# A nanobody against a helical face of a DUF982 protein

An exposed leucine, flanked along its helix by histidine, alanine and glutamate, marked the site studied on the target, a DUF982 domain-containing protein from *Neorhizobium*. All structures and binding outcomes described here were predicted computationally rather than measured.

Target sequence: MFDPKRWRRPVVYEDENGLRRKVSSTEQASDILTSSWPVNSGEEFLRAHAIFLEVMSGSRPVAEARAAFLRAAEEADLDISGN

Starting nanobody: QVQLQESGGGLVQAGGSLRLSCAASEHNDRILIMGWFRQAPGKEREFVAAILLSLDSTYYADSVKGRFTISRDNAKRTQYLQMSSLKPEDTAVYYCAAGPGLSIFRKGDKRAYWGQGTQVTVSS

Structure prediction before any mutation:
Amino acid sequence: MFDPKRWRRPVVYEDENGLRRKVSSTEQASDILTSSWPVNSGEEFLRAHAIFLEVMSGSRPVAEARAAFLRAAEEADLDISGN
Amino acid sequence: QVQLQESGGGLVQAGGSLRLSCAASEHNDRILIMGWFRQAPGKEREFVAAILLSLDSTYYADSVKGRFTISRDNAKRTQYLQMSSLKPEDTAVYYCAAGPGLSIFRKGDKRAYWGQGTQVTVSS
């Protein structure tokens, strides 16, 4: 049984193509960083992957995944205003 | 297409050791995590160990902590699972997995690559 580690408050942001995206779980955040992120490197990008894995394994609070996603988005200069 | 090939399985007495290997057929920049799962007869596939390639961070199921060690050799595109202090309960088919992000943990995620499995049998 797979638990996606859902966030109490979703993140809404504008991606590099101007499309509005809504992210509601750690699993979804990992998919986005992997498949549609504007960069494939950077300190916060890599740290977010590590934090996501730790959250999925139960060794870290879910709220930290949401925060890690926001830091990775700021690093990538994505518009996260209103979060 | 990345293909994963496991090796090193076999029959071993309780308390013994085995090293499993998993070789990838090619490099793929989208693979960020590699790991091992296992499935005993009549049970669901369960997580054993994983390594996040960019940071070399390792993660283990509670049932194997202290007994199993995951590692890798980038030059050979190969990961290893060193199993020690084996118990009859470790008897299972062991599968190598690799993929982007958390794909190897999601049932049916087509971005994850899986090997065909290697049998480990631990006799009492």

Residues were numbered sequentially along each chain, without an antibody scheme. The leucine, target Leu53, initially met all three binding loops, through Ile33 in CDR1, Tyr59 in CDR2, and Leu102 and Phe105 in CDR3. Nearby, binder Arg106 and Arg111 engaged an acidic patch formed by target Glu27 and Asp31.

## CDR2 and the helix bearing Leu53

R30I with L52Q, compared with the starting design, was predicted to reduce affinity. Binder Arg30, in CDR1, had made no stable contact, whereas Leu52 had rested against target His49 and Ala50. The variant could not be placed reliably and was discarded. A polar amide may have suited that surface poorly, but the mutations were not separated.

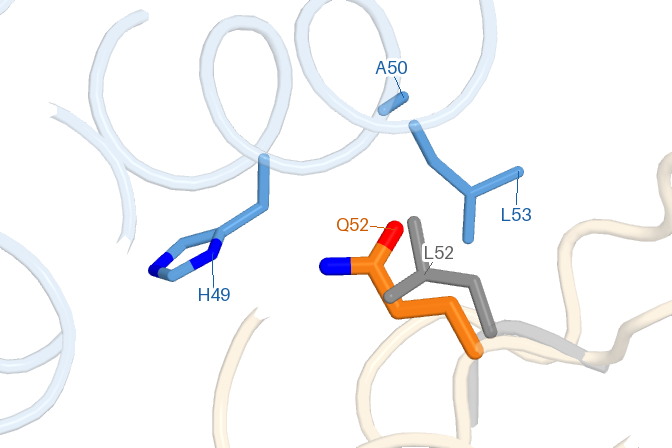
L52Q beside target His49, Ala50 and Leu53, with the old side chain gray, the new one orange and target residues blue. Each close-up shows one of several predicted models, with close polar atoms joined by dashes; the text counts only contacts that most of the models share.

L52F was predicted to be affinity-enhancing and was carried forward. Phenylalanine met the same target residues as leucine, His49 and Ala50, while several contacts changed elsewhere. Its flat ring plausibly covered the histidine and the small alanine more fully.

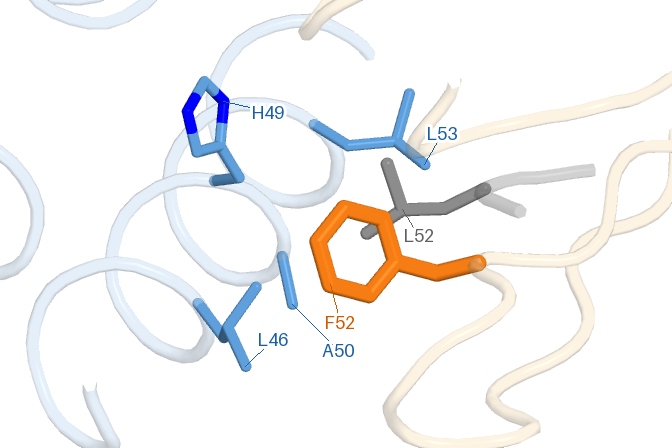
L52F beside target Leu46, His49, Ala50 and Leu53.

Under F52W and Y59P, the modelled affinity moved upward, giving the best design so far. Tryptophan extended the contact to target Leu53. Binder Tyr59 had lain against target Leu53 and Glu54, hydrogen-bonding to the latter, whereas proline only grazed Leu53. That hydrogen bond thus seemed dispensable, although neither mutation could be credited alone.

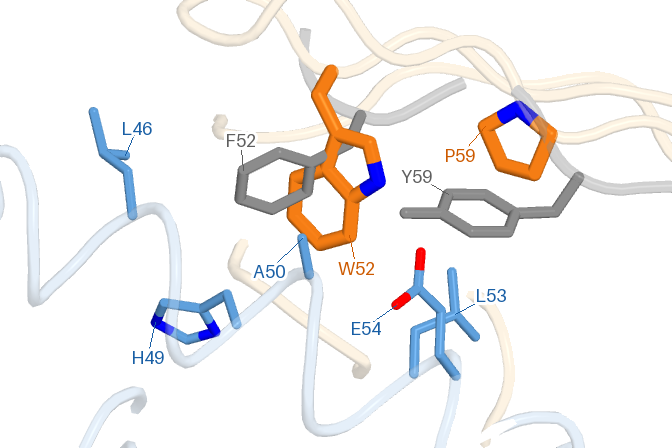
F52W and Y59P beside target His49, Ala50, Leu53 and Glu54.

W52F with S54A was expected to strengthen binding, and both were kept. The restored binder Phe52 met target Leu46, His49 and Ala50, while position 54 only brushed Leu46 before and after. The nanobody shifted, bringing its Ile33 and Ala50 onto target Leu53 and its framework Phe47 onto target Ser57, while its Leu32 and Pro100 lost contacts. The gain may have come from this reseating.

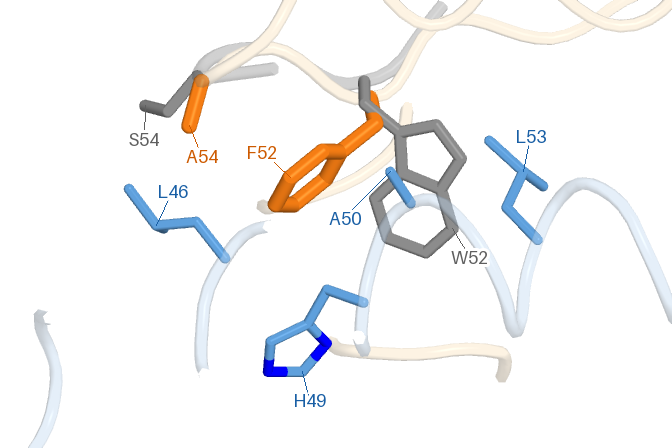
W52F and S54A near target Leu46, His49, Ala50 and Leu53, with the old binder overlaid on the new pose.

## The hydrophobic centre

The I33F variant was computed to be a far worse binder than the best design so far. In CDR1, Ile33 had touched target Leu53, but phenylalanine found no lasting partner. The larger ring probably did not fit the same space.

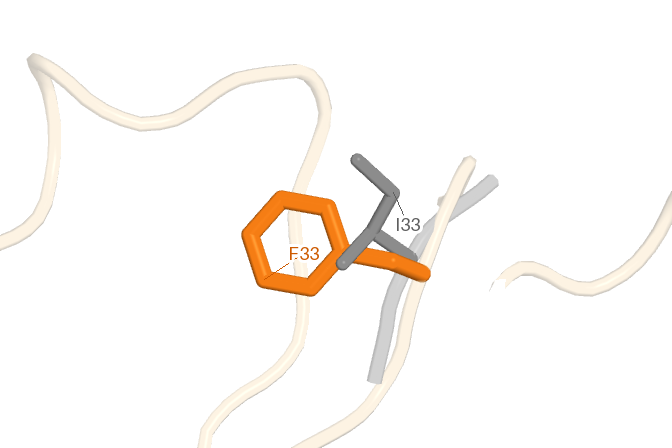
I33F, with the old binder overlaid on the new pose.

With L102M and F105Y, the nanobody ended up binding far worse in the prediction. Binder Leu102 had nestled among target Thr26, Ser30, Phe52, Leu53 and Met56, and Phe105 against target Phe2, Leu53 and Met56. No dependable pose emerged for the variant. Methionine's flexibility or tyrosine's hydroxyl, or both, may have unsettled this largely nonpolar CDR3 contact.

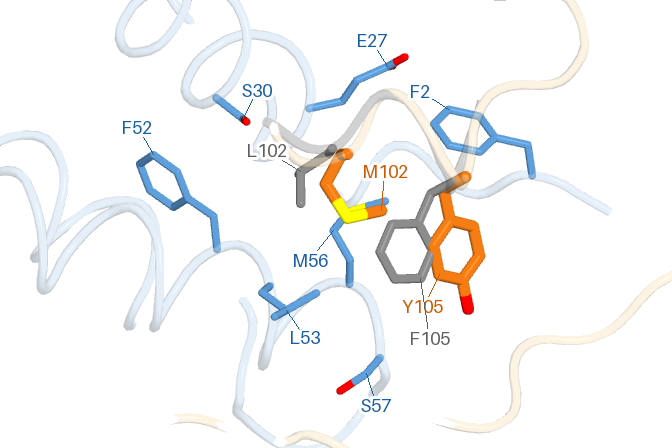
L102M and F105Y overlaid on the earlier pose, near target Phe2, Ser30, Phe52, Leu53 and Met56.

F52I was predicted to reduce affinity sharply. It removed the CDR2 ring that had covered target Leu46, His49 and Ala50, and left the binding orientation uncertain. Hydrophobicity alone appeared insufficient, perhaps because isoleucine branches close to the backbone and lacks the ring's reach.

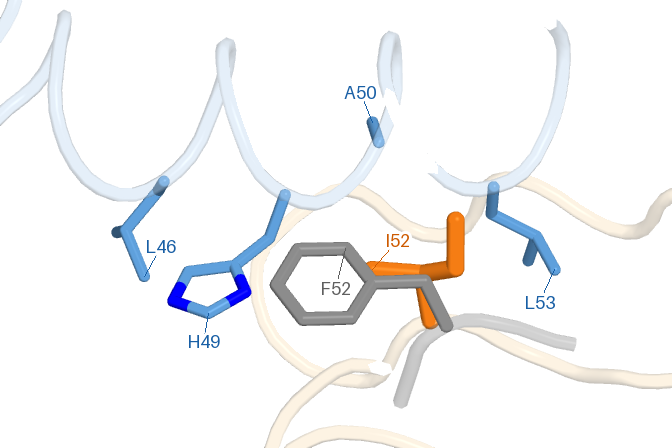
F52I beside target Leu46, His49, Ala50 and Leu53.

## CDR3, the target's N-terminus and the acidic patch

K107P was modelled as affinity-enhancing and joined Phe52, Ala54 and Pro59 in the best design so far. Binder Lys107 had no consistent partner, whereas proline lay against target Phe2. Proline rings often pack well on aromatic faces, and the constrained backbone may also have steadied CDR3.

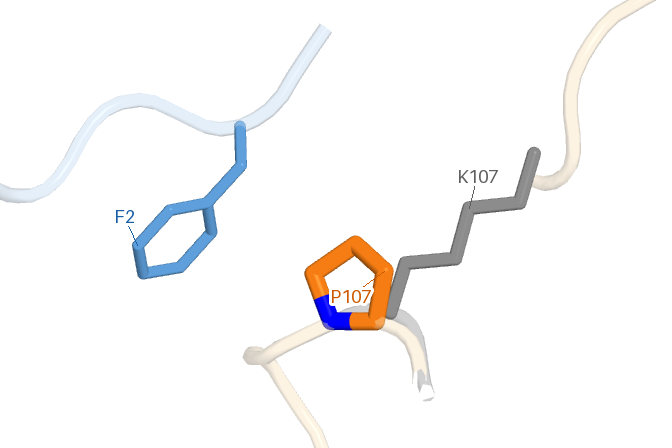
K107P beside target Phe2.

Under R106Y and R111Y, predicted affinity fell steeply. Binder Arg106 had formed salt bridges with target Glu27 and Asp31, and Arg111 with Asp31. Tyr106 still touched target Phe2 and Glu27, and Tyr111 met target Thr34 and Ser35, but neither offered a charge. Packing apparently could not replace charge pairing at this acidic patch.

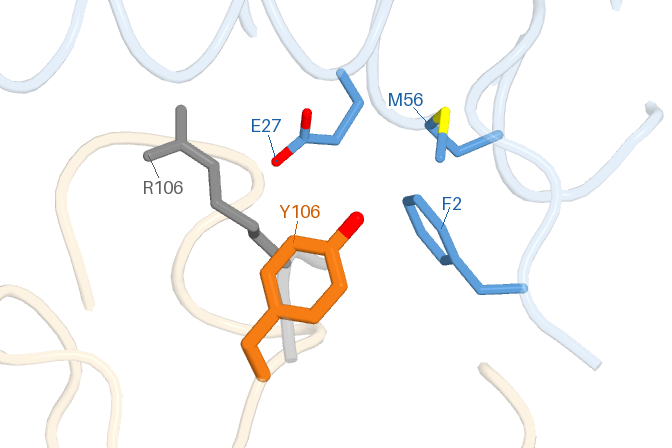
R106Y near target Phe2, Glu27 and Met56, with the old binder overlaid on the new pose.

## The CDR2 surface and the interface margins

The reversion P59Y was expected to weaken binding and was not kept. Binder Pro59 by now touched target Leu53, Glu54 and Ser57, and tyrosine gave up the last of these. Binder Ala50 also left target Leu53, and binder Ser57 lost its hydrogen bond to target Glu54, suggesting that the bulkier residue disturbed its neighbours.

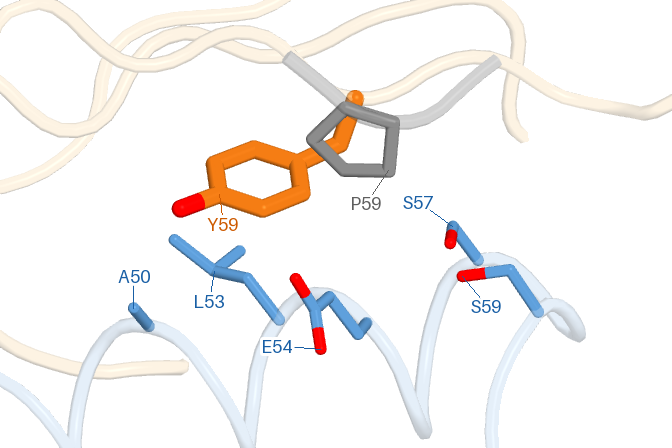
P59Y beside target Leu53, Glu54 and Ser57.

The variant combining P59Y with R111K was computed to be about as good a binder as the best design so far, which it did not replace. Tyr59 met target Ala50, Leu53 and Glu54, and binder Ser57 again lost its hydrogen bond. Lys111 only skimmed target Asp31, where arginine had formed a salt bridge. Binder Phe52 and Leu102 gained some packing, but the contacts did not clearly explain why the pair was tolerated.

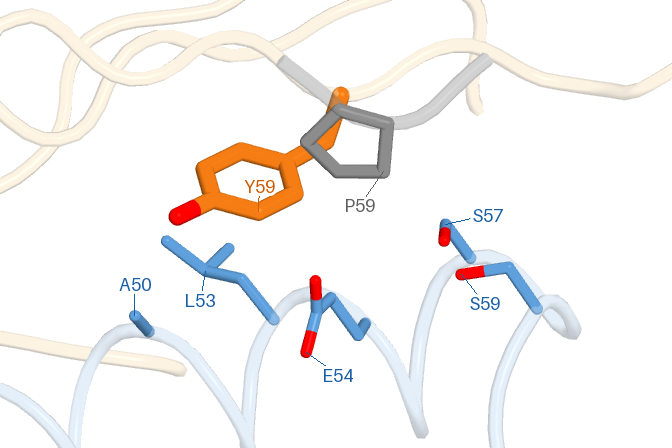
P59Y near target Ala50, Leu53, Glu54 and Ser57.

With F52L, the nanobody ended up with weaker modelled binding. Leucine retained target His49 and Ala50 but did not reach Leu46. This agreed with the earlier comparison of the two residues and again pointed to the value of the broader ring.

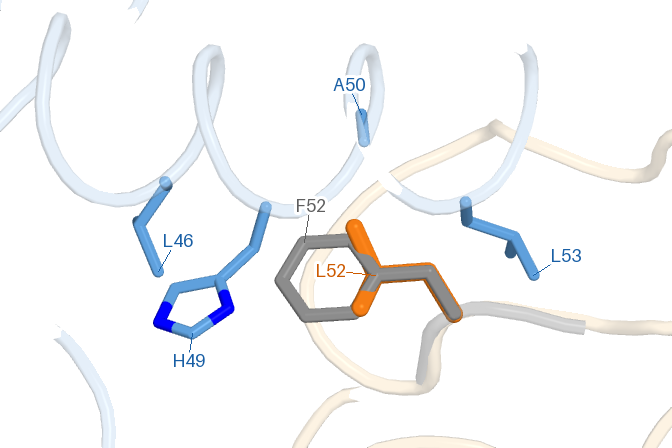
F52L beside target Leu46, His49, Ala50 and Leu53.

N28T with P59Y was predicted to reduce affinity greatly. Binder position 28, in CDR1, made no stable contact as either residue. Tyr59 again lacked proline's contact with target Ser57, and the hydrogen bond from binder Ser57 to target Glu54 disappeared. These changes did not account for a larger loss than with P59Y alone.

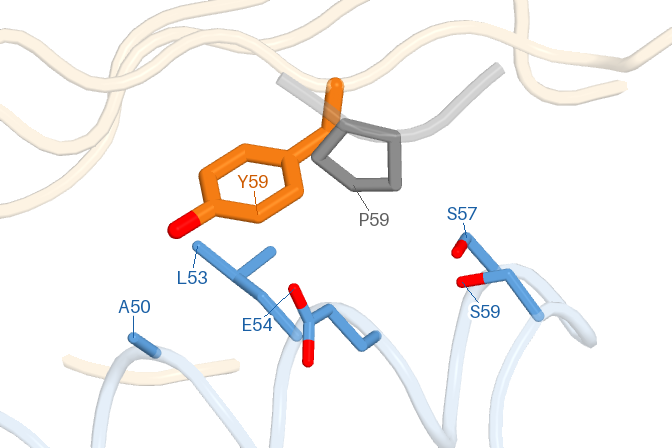
P59Y alongside target Ala50, Leu53, Glu54 and Ser57.

N28T alone was modelled as roughly affinity-preserving and was not adopted. Neither asparagine nor threonine engaged the target steadily, so this mutation by itself seemed unlikely to explain the preceding loss.

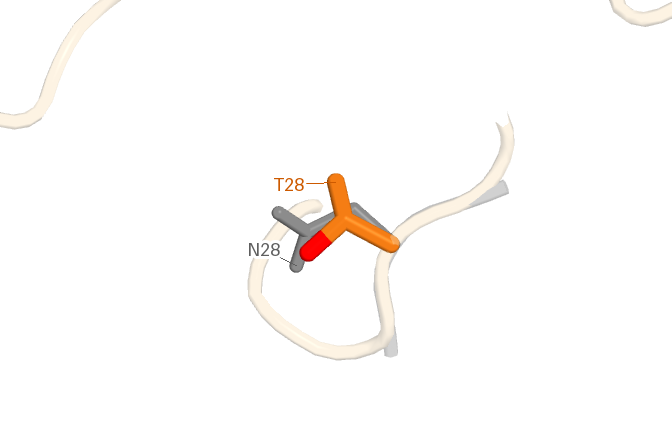
N28T in the binder.

Under S57W, computed affinity dropped markedly. Binder Ser57 had hydrogen-bonded to target Glu54, whereas tryptophan spread across target Ala50, Leu53 and Glu54. The nanobody shifted and gained other contacts, but its Ile33 and Ala50 left target Leu53, and its Phe47 left target Ser57. The added bulk probably displaced a better-fitting arrangement.

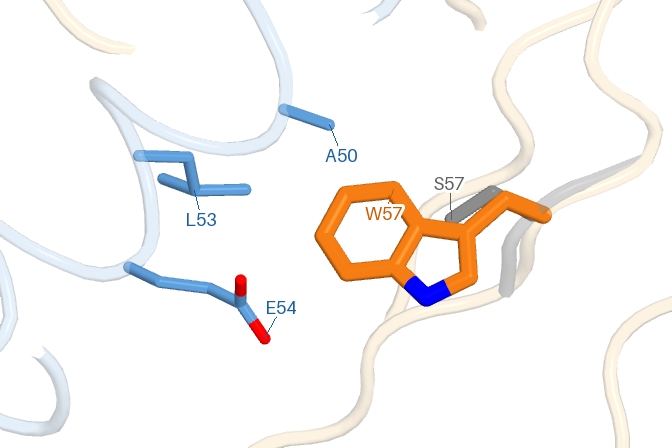
S57W near target Ala50, Leu53 and Glu54, with the old binder overlaid on the new pose.

P107W was expected to weaken binding, so proline stayed. Tryptophan lost proline's contact with target Phe2 and found no stable replacement. As with lysine, a longer side chain seemed a poor substitute for the compact ring at this point in CDR3.

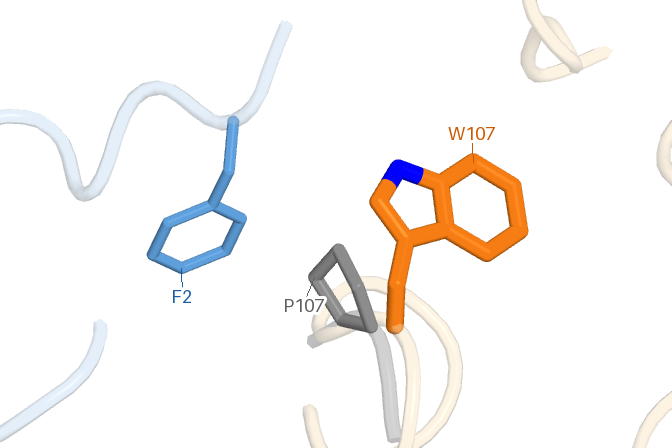
P107W beside target Phe2.

## The interface as a whole

The best design overall carried L52F, S54A, Y59P and K107P. It was predicted to bind far better than the starting nanobody, and its interface was modelled with confidence.

Final nanobody: QVQLQESGGGLVQAGGSLRLSCAASEHNDRILIMGWFRQAPGKEREFVAAIFLALDSTPYADSVKGRFTISRDNAKRTQYLQMSSLKPEDTAVYYCAAGPGLSIFRPGDKRAYWGQGTQVTVSS

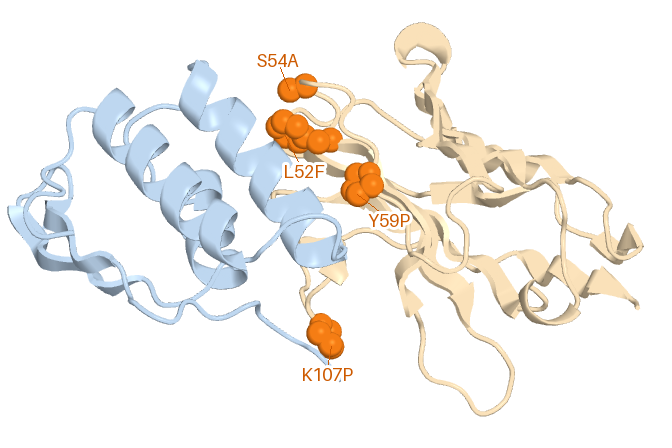
The final complex, with the target pale blue, the binder pale orange and side chains that differ from the start as orange spheres.

The predictions favoured a close nonpolar fit around target Leu53, supplied by binder Ile33, Ala50, Leu102 and Phe105, with an aromatic residue at binder position 52, phenylalanine in the best design, covering target Leu46, His49 and Ala50. At the margins they favoured compact binder residues: Ser57 to hydrogen-bond with target Glu54, Pro107 against target Phe2 and, less uniformly, Pro59 on the helix. The target's Glu27 and Asp31 were best matched by positive charge from binder Arg106 and Arg111, although lysine at 111 was tolerated alongside P59Y.

The predictions argued against large aromatics at binder positions 33, 57 and 107, aliphatic residues at 52, the paired mutations L102M and F105Y, and exchanging both arginines for tyrosine. Fit and charge pairing appeared to matter more to this target than added bulk.